Engineer: The target is a PTS EIIA type-2 domain-containing protein: MLTKYVSKNKILLNFEAKGYKQTLKKMLACSERENHVEIIDSIIERESLMPTALGKGVAIPRIVLDDKTGTEIILAISRKGINLNSLDRLPVKIVFLCLFSKTDTHSSILAQCLRLLNDDSIRTELFAVKTEDEVVQLIKEWEEE

The starting design is an 86-residue minibinder: DDDRDRRRRRRRIELDNYERAADASDELLDLYFEFNLENDPEFLSAFDKLRRRIRRIMIGGPSEDDVDRLERLFRRFKRRVERKNQ

Where do they meet?

Analyst: The binder's first helix runs along target residues Ser107, Ala111, Leu114 and Arg115, continuing past Arg62 to Arg46 and Leu49. Its second helix touches the target's Met50, Leu54 and Leu87. All structures here are computed, and each binding change is a model's judgment of the predicted interface, not a measurement.

Engineer: Take Leu15→Glu with Tyr18→Met. Binder Leu15 rests against target Ala111, Gln112 and Arg115, while Tyr18 covers Ala111, Leu114 and Arg115 and hydrogen-bonds to Asn118. What happens?

Analyst: The pair is predicted to weaken binding relative to the start. Glu15 gains a salt bridge to Arg115 but leaves its other partners, and Met18 touches only Leu114. Lost packing probably outweighs the new charge pair, though neither substitution is isolated.

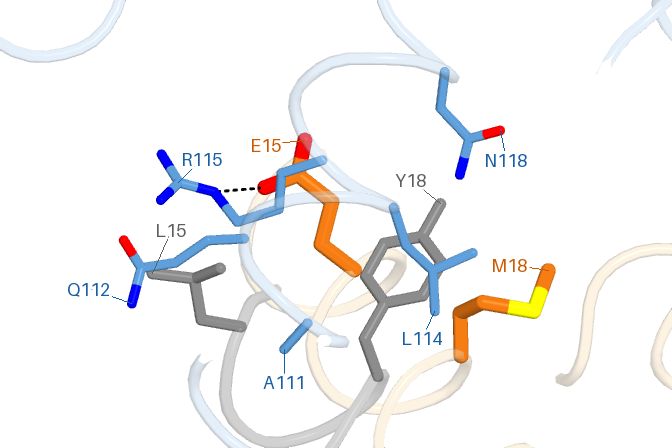
Leu15→Glu and Tyr18→Met near target Ala111, Leu114 and Arg115, with old side chains gray, new ones orange and target residues blue. The close-ups each come from a single predicted structure, whose polar contacts are dashed; the text goes by what most predictions agree on, which may be fewer bonds.

Engineer: What about Glu19→Ala? The glutamate lies against target Ser107 and Ser108, hydrogen-bonding to the former.

Analyst: Weaker binding is predicted. Ala19 still touches Ser107 but loses the hydrogen bond and Ser108. A methyl group is probably too short to cover this polar patch.

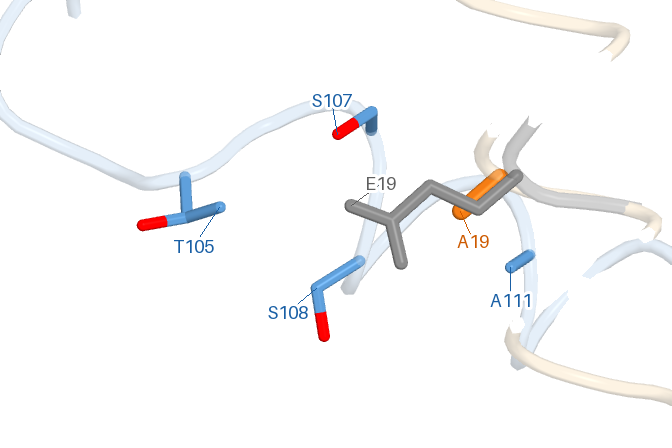
Glu19→Ala beside target Ser107 and Ser108.

Engineer: On the second helix, Ile59 contacts target Leu54 and makes a backbone hydrogen bond with Lys56. How does Ile59→Arg fare?

Analyst: It is predicted to strengthen binding, and this design becomes the running best. Arg59 keeps the Lys56 bond, adds one to the Leu54 backbone and forms a salt bridge with target Asp88. Its length and charged tip likely reach polar partners that isoleucine cannot use.

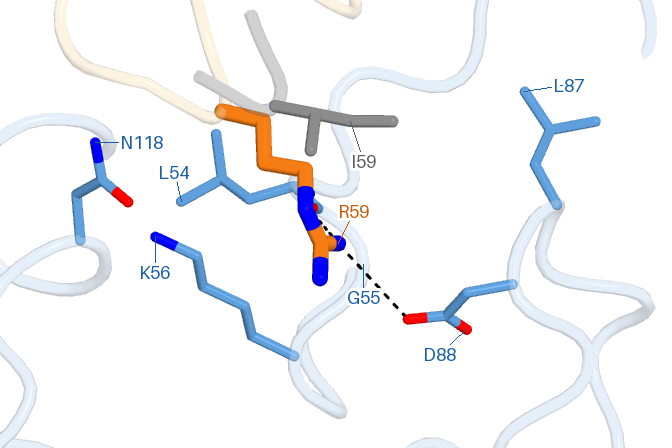
Ile59→Arg with target Leu54, Lys56 and Asp88.

Engineer: Building on that, consider Tyr18→Trp with Ser25→Gly. Tyr18 has its contacts around target Leu114, while Ser25 only grazes target Met50 and Arg62.

Analyst: Together they are expected to weaken binding. Trp18 covers the same patch but makes no hydrogen bond to Asn118, and binder Arg59 loses its Lys56 bond. The bulkier ring may disturb the fit, or glycine may loosen the helix.

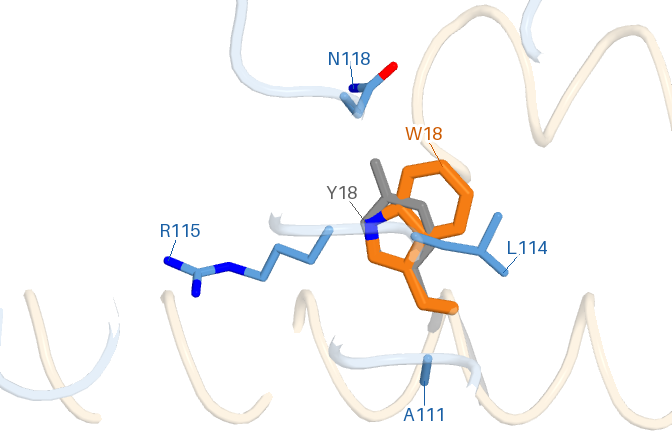
Tyr18→Trp against target Ala111, Leu114, Arg115 and Asn118.

Engineer: And Leu29→Ile, where the leucine nestles among target Arg46, Leu49 and Met50?

Analyst: Predicted binding is essentially unchanged, so the running best stands. Ile29 gives up Arg46 but keeps Leu49 and Met50, suggesting that this hydrophobic patch tolerates different branching.

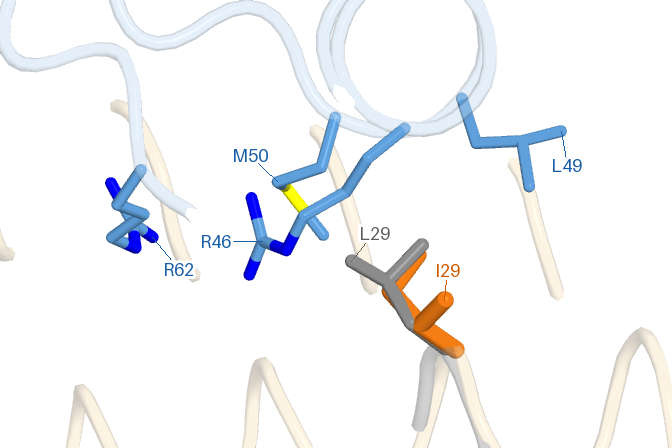
Leu29→Ile near target Arg46, Leu49 and Met50.

Engineer: How about Arg11→Lys with Glu14→Phe? Arg11 leans on target Arg115, despite their like charges, and on Glu143, whose backbone it hydrogen-bonds. Glu14 forms a salt bridge with Arg115.

Analyst: This is predicted to weaken binding sharply. Both new residues touch Arg115, and Lys11 bonds to the backbone of target Glu145 instead. Removing the acid may leave the neighboring positive charges unbalanced, but either substitution could contribute.

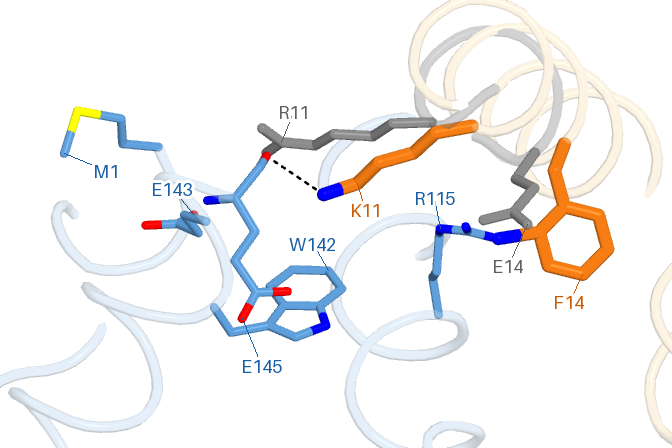
Arg11→Lys and Glu14→Phe around target Arg115, Glu143 and Glu145.

Engineer: Binder Asp30 makes a salt bridge with target Arg46. What does Asp30→Trp do?

Analyst: It greatly weakens predicted binding. The model cannot place the binder with confidence, so there are no new contacts to interpret. A large ring may fit poorly where a small acid sat, but that is conjecture.

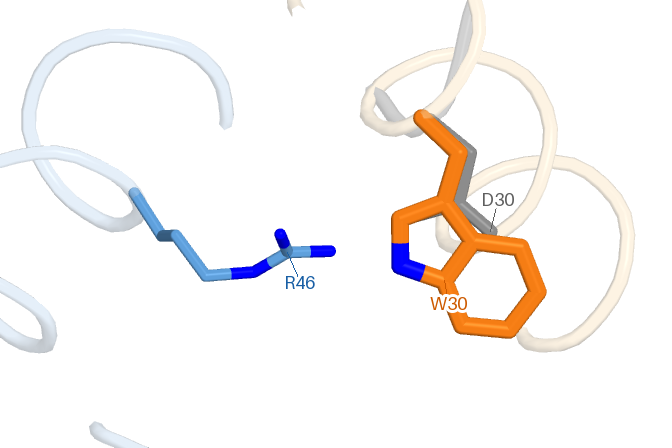
Asp30→Trp near target Arg46, with the variant laid onto the earlier design's pose.

Engineer: Take Arg51→Phe. The binder's arginine touches target Met50 and hydrogen-bonds to the Leu49 backbone.

Analyst: The prediction hardly moves, and the substitution is not kept. Phe51 lies against the target's Met50, Pro51 and Leu87, while binder Ile54 loses Met50. The added nonpolar contact may simply offset what is lost.

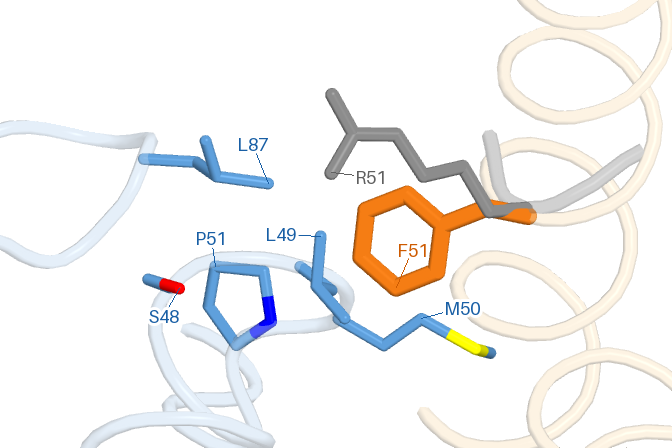
Arg51→Phe beside target Met50, Pro51 and Leu87.

Engineer: What of Asp26→Asn with Gly61→Asp? Asp26 has a salt bridge to target Arg62 and a hydrogen bond to His106. Gly61, in a binder loop, just brushes target Asn118.

Analyst: Binding is predicted to stay about level, and neither is carried forward. Asn26 only skims its partners, Asp61 finds no stable contact, and binder Glu14 and Asp30 lose their salt bridges. Binder Ser25 gains a hydrogen bond to Arg62, but the contacts don't fully explain the tolerance.

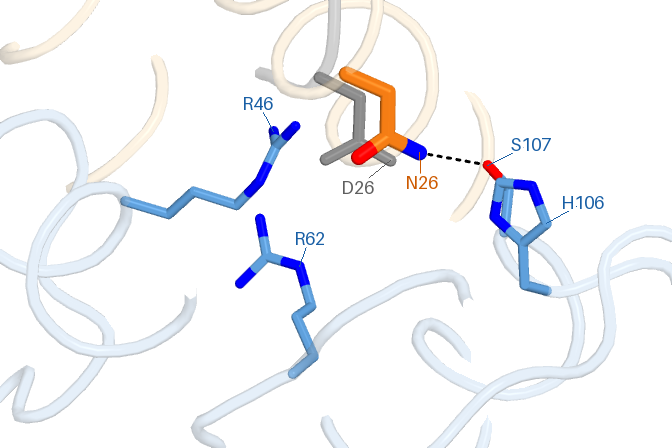
Asp26→Asn near target Arg62, His106 and Ser107.

Engineer: Suppose we combine Tyr18→Arg and Arg51→Leu. The tyrosine spans target Ala111, Leu114, Arg115 and Asn118, and the arginine meets Leu49 and Met50.

Analyst: Predicted binding falls steeply, and no reliable arrangement of the complex emerges. A positive charge beside target Arg115 is a plausible cause, especially as position 51 tolerates phenylalanine, but the leucine cannot be cleared.

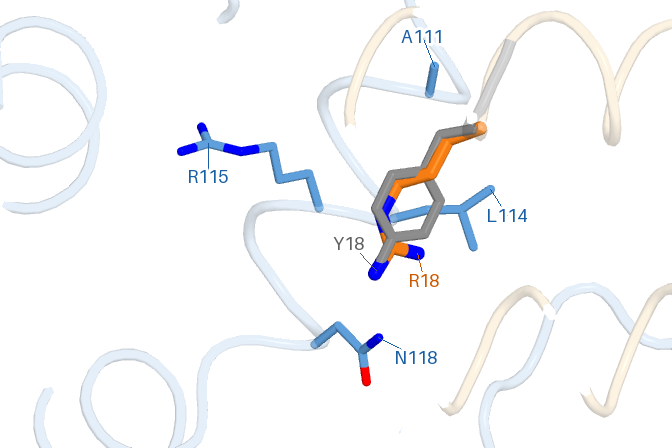
Tyr18→Arg near target Leu114 and Arg115, with the variant superimposed on the earlier design's pose.

Engineer: Tyr18→Phe removes only the hydroxyl that bonds to target Asn118. Does that matter?

Analyst: The model predicts much the same binding, so tyrosine stays. Phe18 still covers target Ala111, Leu114 and Arg115, which suggests that the ring matters more than the hydrogen bond.

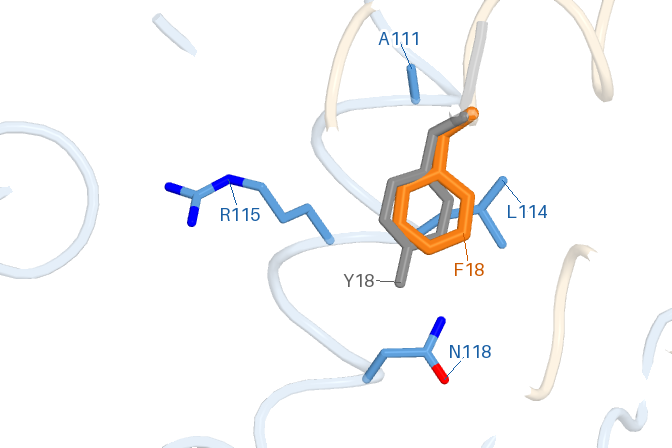
Tyr18→Phe among target Ala111, Leu114, Arg115 and Asn118.

Engineer: Consider Leu15→Asn with Arg59→His. Leu15 touches target Gln112 and Arg115, and Arg59 links to Leu54, Lys56 and Asp88.

Analyst: The combination is predicted to weaken binding. Asn15 hydrogen-bonds to Arg115 but leaves Gln112, while His59 holds only Lys56. Histidine's shorter reach and reduced packing at position 15 could each be responsible.

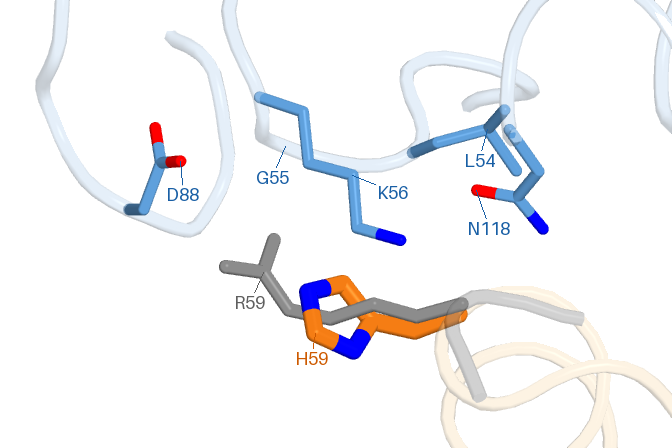
Arg59→His with target Leu54, Lys56 and Asp88.

Engineer: And Tyr18→Val, replacing the ring that stretches from target Ala111 and Leu114 to Arg115 and Asn118?

Analyst: A large loss of binding is predicted. Val18 keeps Ala111 and Leu114 but reaches neither Arg115 nor Asn118. Since phenylalanine is tolerated, the likely problem is the missing flat surface against Arg115, perhaps compounded by valine's poor fit in helices.

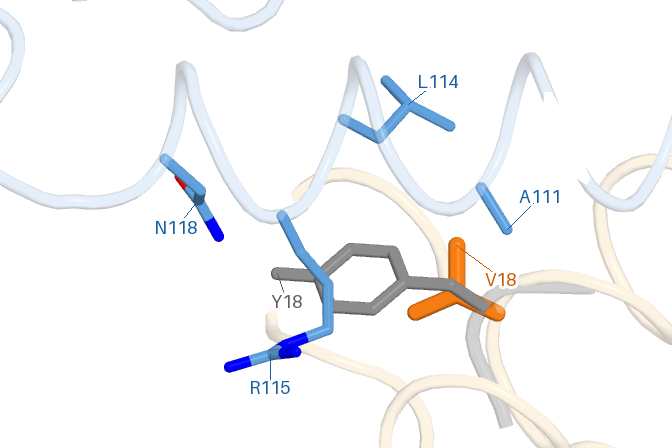
Tyr18→Val facing target Ala111, Leu114 and Arg115.

Engineer: What about Ala22→Asp with Arg55→Leu? Ala22 touches target Leu110, and Arg55 rests on the target's Pro51 and Leu87.

Analyst: These are predicted to strengthen binding, and both enter the running best. Asp22 keeps Leu110 and adds a salt bridge to target Arg62 and a hydrogen bond to Ser107. Leu55 adds target Met50 to the arginine's contacts. Each seems suited to its surroundings, so the credit cannot be divided. Binder Asp30 loses its Arg46 salt bridge here too, so that loss alone probably doesn't explain the Asp30→Trp result.

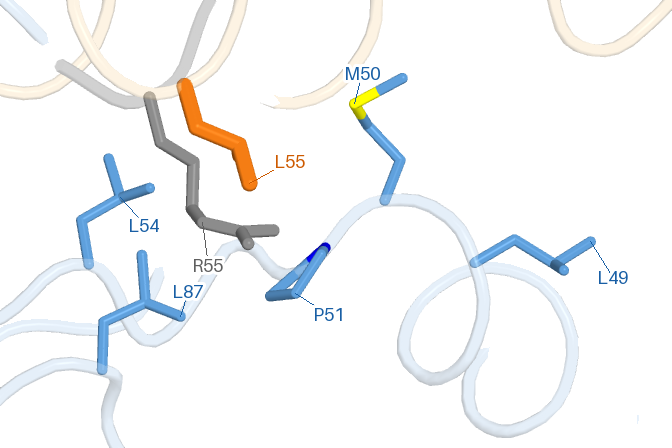
Arg55→Leu against target Met50, Pro51 and Leu87.

Engineer: From there, take Arg11→Trp with Glu19→Ile. Arg11 now touches target Arg115 and bonds to the Glu145 backbone, while Glu19 lies on Ser107 and Ser108.

Analyst: The prediction is for weaker binding, with the binder shifted. Trp11 meets target Asn118, and Ile19 moves onto Ala111, Leu114 and Arg115, the patch binder Tyr18 had covered. The new nonpolar side chains may favor a different, poorer alignment, though their effects aren't separated.

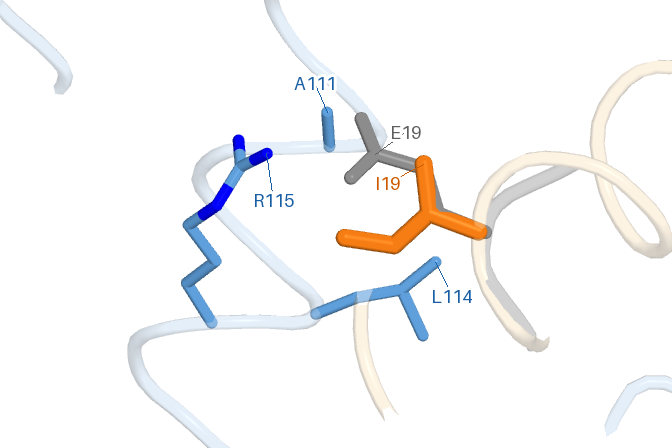
Glu19→Ile near target Ala111, Leu114 and Arg115, with the old binder laid onto the new pose.

Engineer: Binder Leu29 currently contacts target Arg46 and Leu49. How does Leu29→Val compare?

Analyst: It makes no real difference to predicted binding, and leucine remains. Val29 touches target Met50 instead, and binder Arg51 regains a hydrogen bond to the Leu49 backbone. As with isoleucine, modest nonpolar contact seems sufficient.

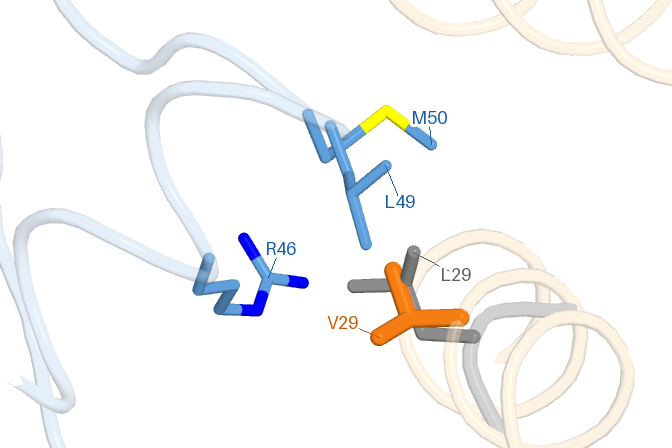
Leu29→Val beside target Arg46, Leu49 and Met50.

Engineer: And Glu14→Tyr? The glutamate now lies against target Arg115 without a salt bridge.

Analyst: That is predicted to weaken binding. Tyr14 leaves Arg115 and only grazes Asn118, and binder Tyr18 loses Arg115 too. The glutamate may help position that arginine, which would also fit the drop in the design containing Phe14.

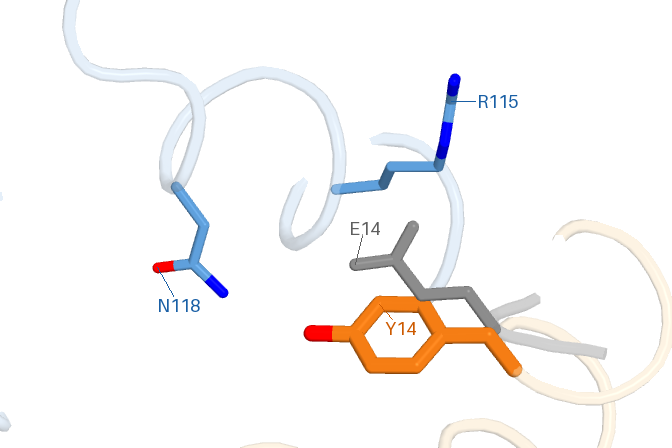
Glu14→Tyr near target Arg115 and Asn118.

Engineer: Which design is best overall?

Analyst: The one carrying Ala22→Asp, Arg55→Leu and Ile59→Arg. Its interface is modelled with confidence, and it is predicted to bind much more strongly than the start: DDDRDRRRRRRRIELDNYERADDASDELLDLYFEFNLENDPEFLSAFDKLRRRILRIMRGGPSEDDVDRLERLFRRFKRRVERKNQ

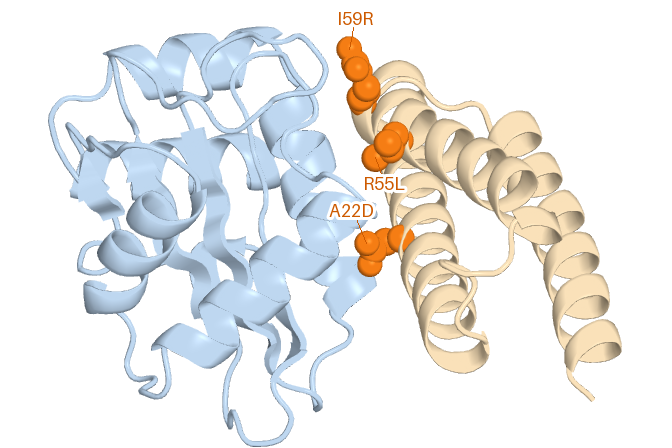
The final complex, with the target pale blue, the binder pale orange and the side chains that differ from the start as orange spheres.

Engineer: So what does this target want from a binder?

Analyst: The predictions favor a tyrosine or phenylalanine ring at binder position 18, covering target Ala111, Leu114 and Arg115. Around it, they favor glutamate at 14 and 19, and retaining Arg11 and Leu15, although those two change only in paired substitutions.

They also favor Asp22, facing target Arg62 and Ser107, together with Leu55 on the target's Met50, Pro51 and Leu87. Arginine suits position 59, where it bonds to the target's Leu54 backbone, though its Asp88 salt bridge is absent from the final model. Position 29 accepts leucine, isoleucine or valine, and 51 accepts arginine or phenylalanine.

The predictions argue against valine at 18, alanine at 19, aromatic rings at 14 and tryptophan at 30. Methionine, tryptophan and arginine at 18 also warrant caution, since each appears only in a paired design predicted to bind more weakly.